Q: The target is a zinc ribbon domain-containing protein from Clostridium: MNFRDELEKLELLLKAIPETDKKILDSFSNILKGFNDRLEEIEVNIETLQENVEFLNSDLSEIQDDLFEEVSLEDLEDFDEGFEEVTCSNCNKPIFIEKSALVNNEIIPCPFCGESIE

The starting design is an 83-residue minibinder: SPVPSIRLLQRLIREMAEEIVRRYRESPDKSRESYHRYYMEFYRLLYELIEEQARLEGKSLTEREIQRFVAGQILRTWMPLAQ

The predicted pose of the binder on its target:
């Protein structure tokens, strides 16, 4: 809809109306012009906000690329030695424990169930 | 959903270890039993983090594979901080 074209048509119609009715219609016409001006301001503000959102999304994408690059777990190293696999008798999960703790018979809770590991 | 980078993952692992070691060092109980409670708290949290990372990457890791990564990070992060 082209509001400017419709406003021009309304102005022409108002000129054809008898003087006694014209005050009310002029007031209505002024309100419509005010609405159109406010709508134009809102459209500009929406465009500005859309640009700001696009800018923020681009900045966020750059930050995400620094923090959330596609990465494989294979880049994490595992261990060579110093740990032994022990199976928790309560939950049956394997757990890697320091060899020194096992040699010393230290009391070690299972990280999953909490029971002491032999 | 975004997948954490290796840099972010390694930083999170280090920060987790630092916080738990700090709590152990502030604890009045310095027995080996107390040490192992904090160590296993870190172990469990690290296990959950690696399990979630594998899920986000769409990888199917066996229980043992996850545990080996946990032990590797214990060696590189926890051991230097707790010693």
């Amino acid at each position: 809809m082209n509001f400017r074209d419709e406003l021009e048509k309304l102005e022409l119609l108002l000129k054809a109306i008898p003087e006694t009715d014209k005050k009310i219609l002029d007031s209505f016409s002024n309100i419509l012009k005010g609405f159109n001006d406010r709508l134009e301001e809102i459209e500009v503000n929406i465009e500005t906000l859309q640009e700001n959102v696009e800018f923020l999304n681009s900045d966020l994408s750059e930050i995400q690329d620094d923090l959330f690059e596609e990465v494989s777990l294979e880049d994490l190293e595992d261990f060579d030695e110093g740990f032994e696999e022990v199976t928790c008798s309560n939950c049956n999960k394997p757990i890697f424990i320091e060899k020194s703790a096992l040699v010393n018979n230290e009391i070690i809770p299972c990280p999953f169930c909490g029971e002491s590991i032999e | 959903s975004p997948v954490p980078s290796i840099r972010l993952l390694q930083r999170l692992i280090r920060e987790m270890a630092e916080e738990i070691v700090r709590r152990y060092r502030e604890s009045p109980d310095k027995s080996r039993e107390s040490y192992h409670r904090y160590y296993m708290e870190f172990y469990r949290l690290l296990y959950e983090l690696i399990e979630e990372q594998a899920r986000l990457e769409g990888k199917s890791l066996t229980e043992r594979e996850i545990q080996r990564f946990v032990a590797g990070q214990i060696l590189r992060t926890w051991m230097p901080l707790a010693q």

Where do they meet?

A: The site on the target combines an acidic stretch, dotted with hydrophobic residues such as Leu73, Leu76 and Phe79, with strands bearing Phe83 and Phe96 and a loop running from Glu106 to Phe112. All structures and outcomes here are computed predictions, untested by experiment. Each mutant is made from the best design so far, the incumbent, and compared with it.

Q: Does changing the binder's glycine 72 to arginine raise binding?

A: It doesn't; predicted binding is flat. In the binder's third helix, Gly72 only grazes target residues Glu77, Asp78 and Phe79. Arginine forms a salt bridge with the target's Glu69, but the pose shifts and the binder's Pro2 and Ile6 lose some packing, perhaps cancelling the gain. The starting design stays.

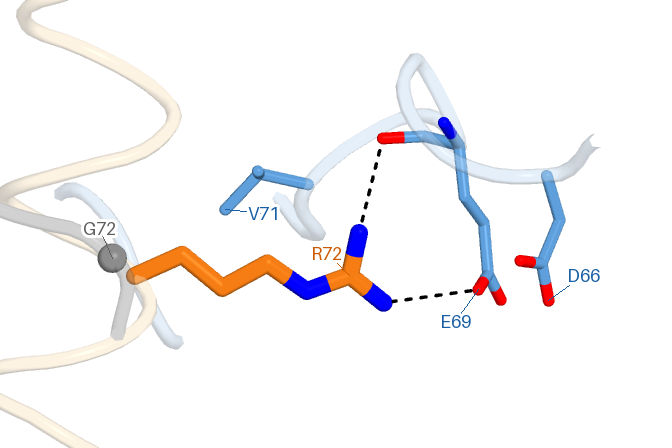
Glycine 72 to arginine, with the old binder laid onto the new pose, the old residue gray, the new orange, and target Asp66, Glu69 and Val71 blue. In every panel, a dashed line is a polar contact in that particular model; only those that persist from model to model count as bonds in the text.

Q: Should the methionine 40 to leucine mutant bind worse than the incumbent?

A: Yes, it is predicted to bind worse. From the binder's second helix, Met40 rests against the target's Ile108, Pro109 and Pro111. Leucine yields no reliable pose. It is also hydrophobic, but its shorter, branched side chain may fit this loop less well.

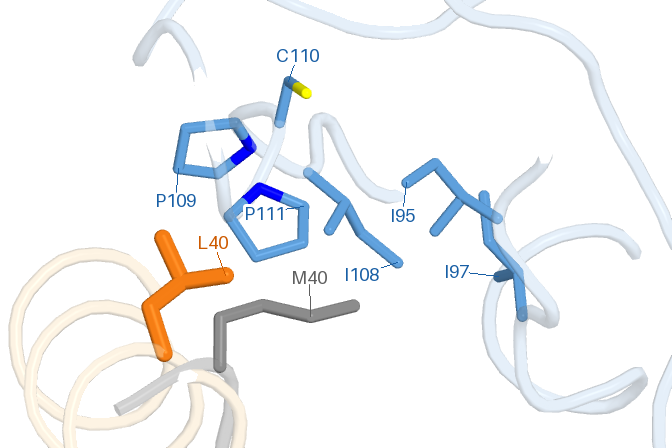
Methionine 40 to leucine, beside target Ile108, Pro109 and Pro111.

Q: What would you expect from glutamine 67 to valine?

A: Expect roughly unchanged binding. Gln67, in the binder's third helix, hydrogen-bonds to the backbone of target Pro94 and lies against that residue, Phe96 and Phe112. Valine keeps only the Phe96 contact, and the pose shifts. The hydrogen bond appears dispensable, but the substitution is not kept.

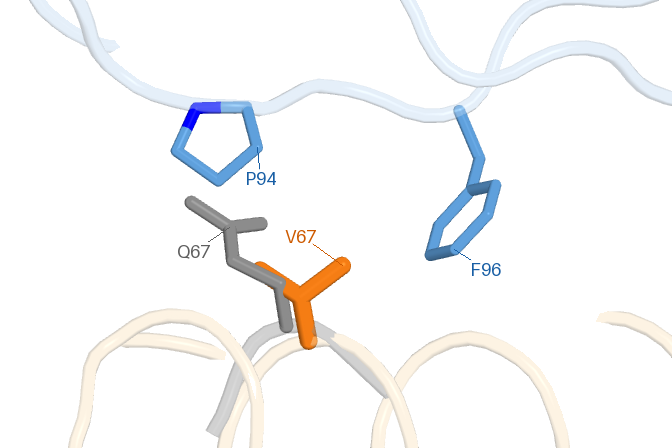
Glutamine 67 to valine near target Pro94 and Phe96, with the old binder overlaid on the new pose.

Q: Imagine a mutant differing only by tyrosine 43 to arginine. How would its affinity compare?

A: Its predicted affinity is far lower. Tyr43, in the binder's second helix, nestles against the target's Ile95, Pro111 and Phe112 and hydrogen-bonds to the backbone of Phe96. The mutant cannot be placed with confidence. A charged, flexible side chain is probably a poor replacement for a ring on this hydrophobic patch.

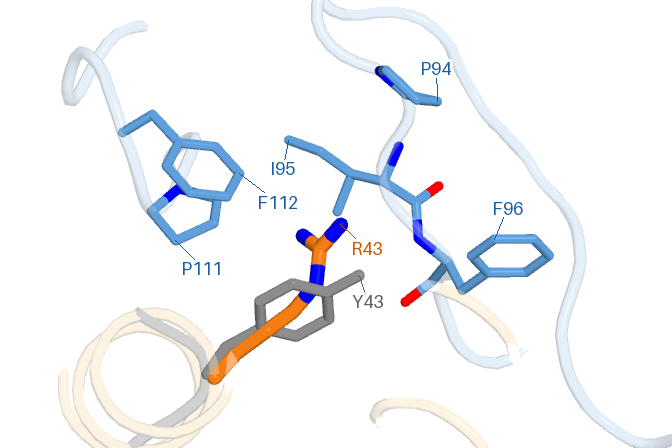
Tyrosine 43 to arginine, laid onto the earlier pose beside target Ile95, Phe96, Pro111 and Phe112.

Q: Is methionine 40 to tryptophan harmful or helpful to the complex?

A: Harmful, according to the prediction. Methionine's fit against target Ile108, Pro109 and Pro111 again gives way to an uncertain pose. With both leucine and a large ring faring worse, this spot seems to prefer a slender, flexible chain.

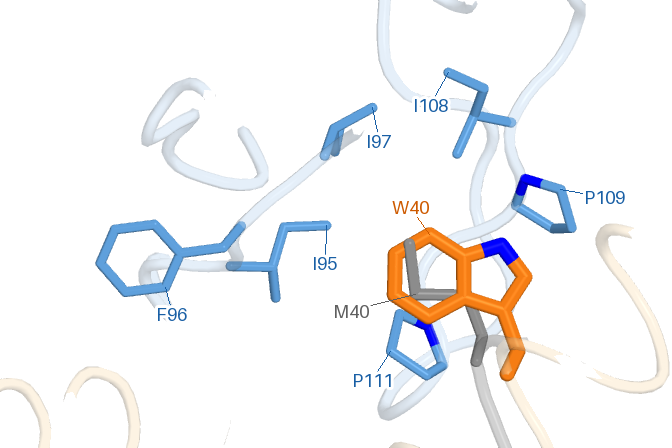
Methionine 40 to tryptophan, near target Ile97, Ile108, Pro109 and Pro111.

Q: With arginine 32 to lysine and tyrosine 35 to threonine, does the binder become less sticky?

A: Yes, it is modelled as far less sticky. In the binder's second helix, Arg32 forms a salt bridge with target Glu106, while Tyr35 has no consistent partner on the target. No dependable pose emerges, although lysine keeps the charge. Neither substitution can be blamed individually.

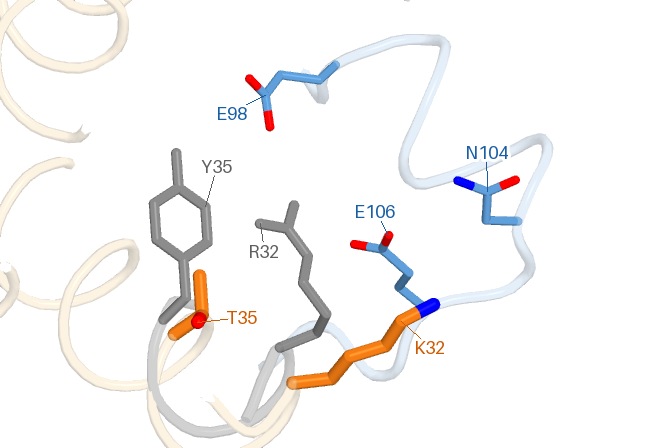
Arginine 32 to lysine and tyrosine 35 to threonine, laid onto the earlier pose near target Glu98, Asn104 and Glu106.

Q: Say whether arginine 64 to threonine raises binding.

A: It doesn't; computed binding is about level. Arg64, in the binder's third helix, makes a salt bridge with target Glu85 and leans on Phe96. Threonine retains just the Phe96 contact, suggesting that the bridge adds little. The starting design is still the incumbent.

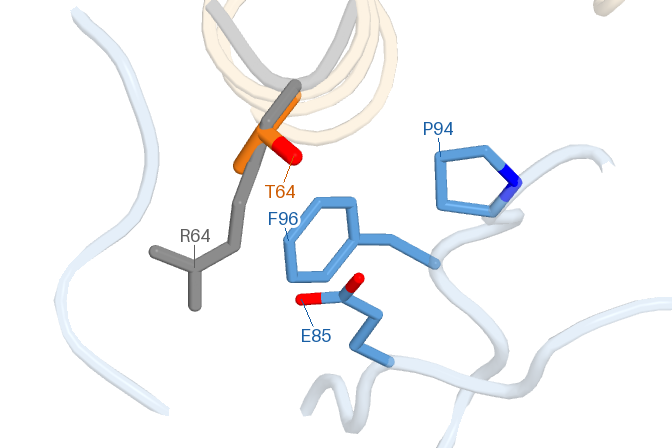
Arginine 64 to threonine, beside target Glu85, Pro94 and Phe96.

Q: Should tyrosine 39 to glutamate make binding worse?

A: No, this mutant is predicted to bind better, and it becomes the incumbent. Tyr39, in the binder's second helix, only brushes the target's Phe83 and Glu98. Glutamate puts a negative charge near that same Glu98, and the binder's Glu63, Phe69 and Gln73 lose contacts. These changes do not explain the gain.

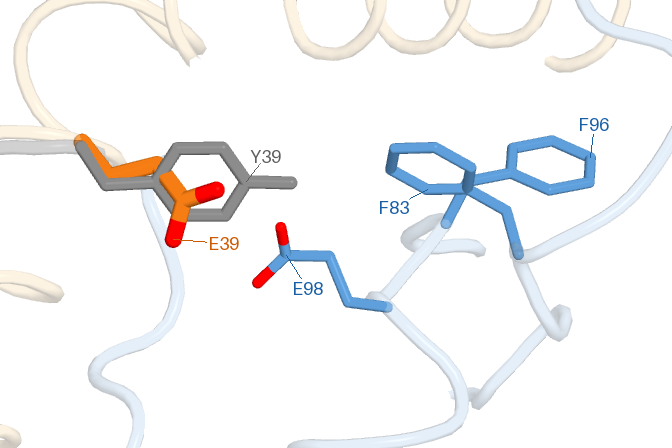
Tyrosine 39 to glutamate, near target Phe83, Phe96 and Glu98.

Q: What would you expect from phenylalanine 69 to arginine together with leucine 75 to methionine?

A: Expect stronger binding, probably. Both sit in the binder's third helix. Arg69 preserves phenylalanine's packing against target Leu76 and adds a hydrogen bond to the backbone of Leu73. The binder's Met75 keeps leucine's contact with target Phe83 and also reaches Phe79 and Asp80. A positive charge may suit this acidic stretch, and a flexible chain may settle better against the rings, though their contributions cannot be separated. Both are carried forward.

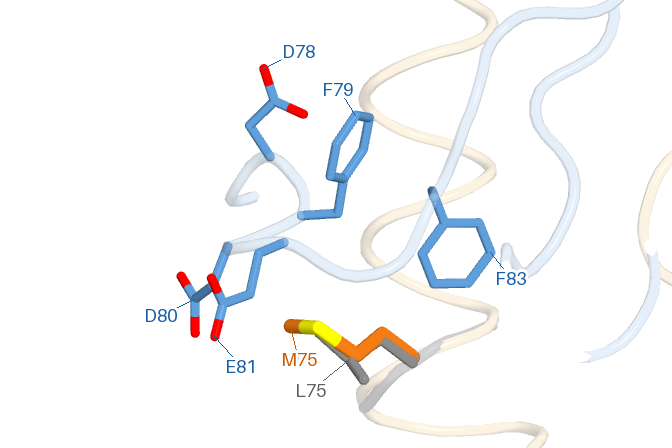
Leucine 75 to methionine, beside target Phe79, Asp80 and Phe83.

Q: Suppose the only change to this incumbent is glutamine 67 to leucine. How does affinity compare?

A: Modelled affinity is lower. Leucine lies against the target's Pro94, Phe96 and Phe112 but cannot make glutamine's hydrogen bond, and the binder's Met40 loses touch with target Ile97. Since valine gives up the same bond without apparent cost, leucine's larger hydrophobic bulk is the likelier problem.

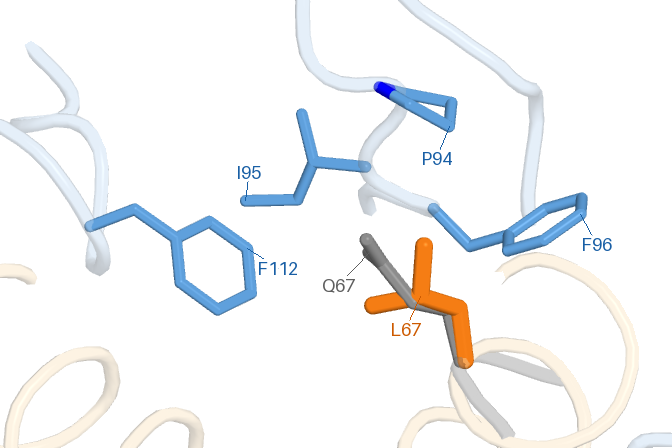
Glutamine 67 to leucine, near target Pro94, Phe96 and Phe112.

Q: Is glutamine 67 to glycine harmful or helpful?

A: Helpful in the prediction, and this mutant is the new incumbent. Glycine gives up the hydrogen bond to target Pro94 and the contact with Phe112, and scarcely reaches Phe96. The binder's Ser5 also loses its hydrogen bonding to target Leu67. Lost contacts cannot account for an improvement, but removing the side chain may relieve crowding.

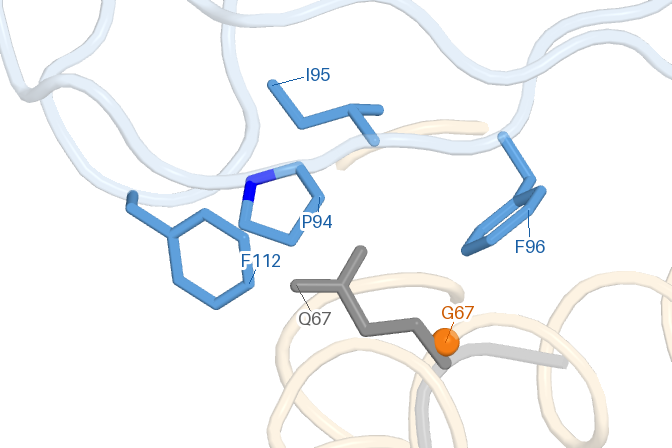
Glutamine 67 to glycine, near target Pro94, Phe96 and Phe112.

Q: With arginine 64 to glutamate and glycine 72 to alanine, is the binder less sticky?

A: Yes, it is predicted to be less sticky. The binder's Glu64 still touches target Phe96 but faces Glu85 with a like charge in place of a salt bridge. Its Ala72 gains packing against target Asp78 and Phe79, while its Met75 and Arg76 lose their hold on target Asp80. Repulsion is a plausible cause, though alanine may share the blame.

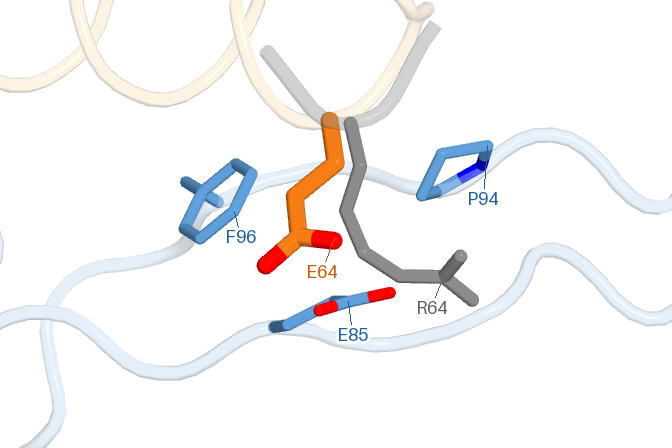
Arginine 64 to glutamate, beside target Glu85, Pro94 and Phe96.

Q: Does glutamate 39 to alanine raise binding?

A: It doesn't; modelled binding is about the same, so the binder keeps Glu39. Alanine removes the like charge near target Glu98 and makes no lasting contact of its own. That suggests the earlier gain at this position comes from losing tyrosine more than from acquiring glutamate.

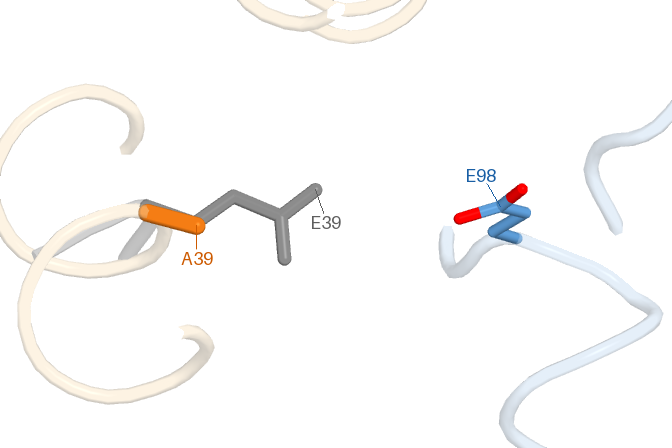
Glutamate 39 to alanine, near target Glu98.

Q: Should a mutant with histidine 36 to tyrosine and glutamate 57 to glutamine bind worse?

A: No, it is expected to bind about as well as the incumbent, which stays. In the binder's second helix, His36 hydrogen-bonds to target Glu106 and touches Ile108. Tyrosine trades the bond for packing across target Ala101, Glu106 and Ile108. The binder's Gln57 largely loses glutamate's grip on target Ser72 and Leu73. The effects may cancel, or both may be small.

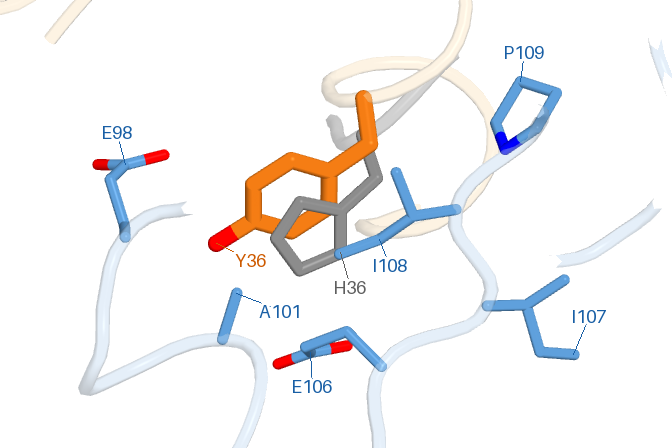
Histidine 36 to tyrosine, beside target Ala101, Glu106 and Ile108.

Q: What would you expect from histidine 36 to phenylalanine alone?

A: Expect little change in binding. Like tyrosine, phenylalanine covers the target's Ala101, Glu106 and Ile108 without histidine's hydrogen bond. The position seems to accept different aromatic rings, and histidine is retained.

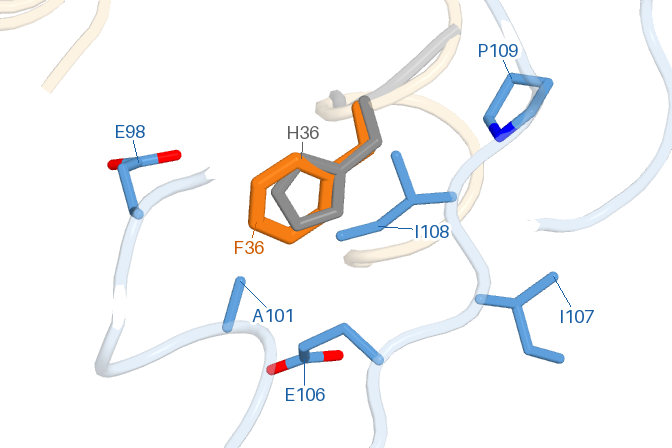
Histidine 36 to phenylalanine, beside target Ala101, Glu106 and Ile108.

Q: Imagine the incumbent with arginine 68 to glutamate and methionine 79 to valine. How would its affinity compare?

A: Computed affinity is lower. In the binder's third helix, Arg68 forms a salt bridge with target Asp78 and lies along Phe79 and Phe96. Glutamate keeps the ring contacts but brings a like charge to Asp78. The binder's Val79 hardly reaches target Phe83 and Glu98, where methionine rests. Repulsion, lost packing or both could be responsible.

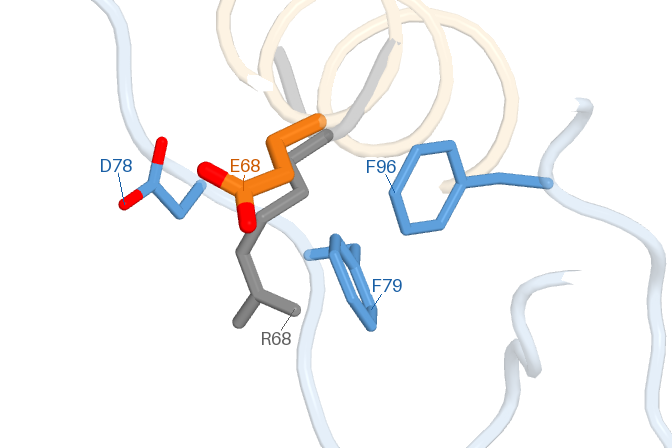
Arginine 68 to glutamate, near target Asp78, Phe79 and Phe96.

Q: Does glycine 67 to methionine harm or help the complex?

A: It is predicted to harm it. Where glycine only skims target Phe96, methionine meets Lys93, Pro94, Phe96 and Phe112. Yet the binder's nearby Glu63, Arg64 and Arg69 all lose contacts, as though the added bulk disturbs the seating of the helix. Glycine stays.

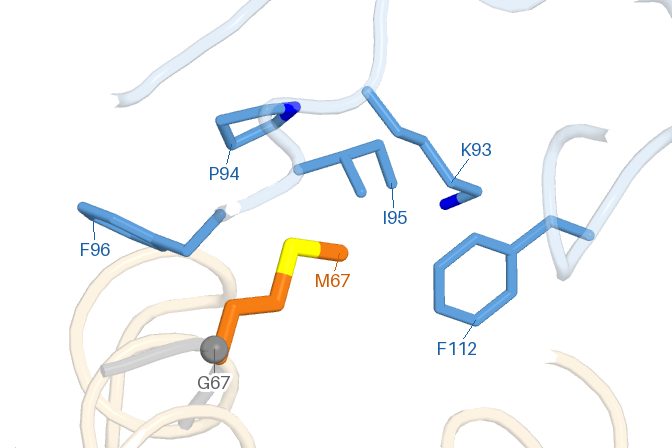
Glycine 67 to methionine, beside target Lys93, Pro94, Phe96 and Phe112.

Q: With arginine 68 to tyrosine and isoleucine 74 to leucine, does the binder become less sticky?

A: Yes, less sticky in the prediction. Tyrosine lies against the target's Leu76, Phe79 and Phe96 but forfeits the salt bridge to Asp78. The binder's Leu74, also in the third helix, touches target Phe83 as isoleucine does, and the overall pose shifts. The lost bridge may matter, but neither substitution is tested alone.

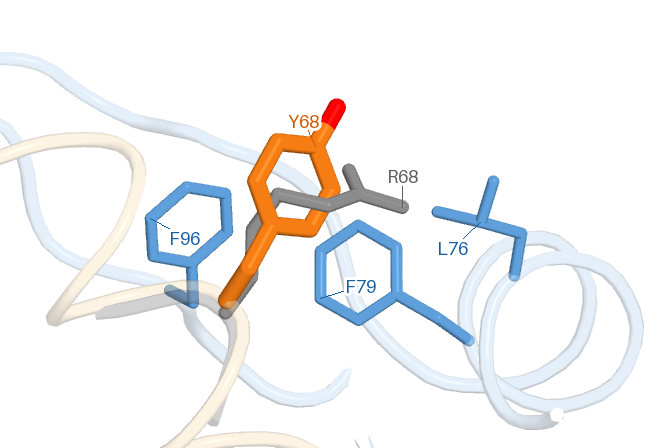
Arginine 68 to tyrosine near target Leu76, Phe79 and Phe96, with the old binder overlaid on the new pose.

Q: Which design comes out best overall?

A: The one carrying tyrosine 39 to glutamate, glutamine 67 to glycine, phenylalanine 69 to arginine and leucine 75 to methionine. It is predicted to bind far better than the start, with a confidently modelled interface.

Its sequence is: SPVPSIRLLQRLIREMAEEIVRRYRESPDKSRESYHRYEMEFYRLLYELIEEQARLEGKSLTEREIGRRVAGQIMRTWMPLAQ

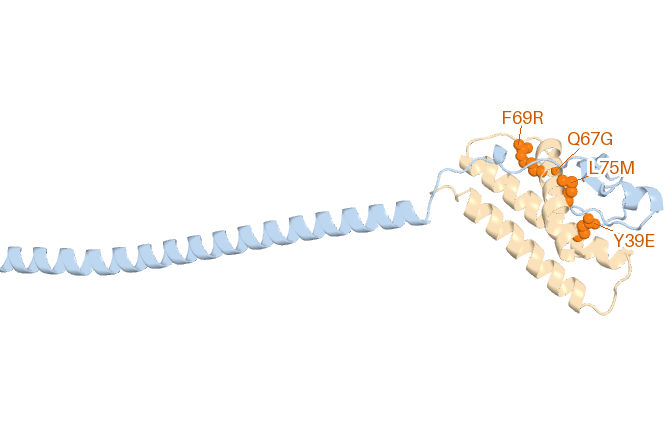
The whole final complex, with the target pale blue, the binder pale orange and the side chains that differ from the start as orange spheres.

Q: What does this target want from a binder?

A: On the binder's second helix, the predictions favor a flexible methionine at 40 and a tyrosine at 43, covering the hydrophobic surface around target Pro111. On the third helix, they favor glycine at 67 and, as a pair, arginine at 69 and methionine at 75. The binder's Ala71, Ile74, Met75 and Met79 supply hydrophobic packing around target Phe83, while its arginines at 32, 68 and 76 pair with target acids, although their individual worth is untested.

There is latitude at binder position 36, which accepts other aromatic rings, and at 39, where alanine serves about as well as glutamate. The predictions argue against leucine or tryptophan at 40, arginine at 43, tyrosine at 39 and bulky hydrophobic side chains at 67. Less certainly, because the evidence comes from paired substitutions, they favor keeping the binder's Arg32 and Tyr35 and avoiding negative charges at 64 and 68, opposite the target's Glu85 and Asp78.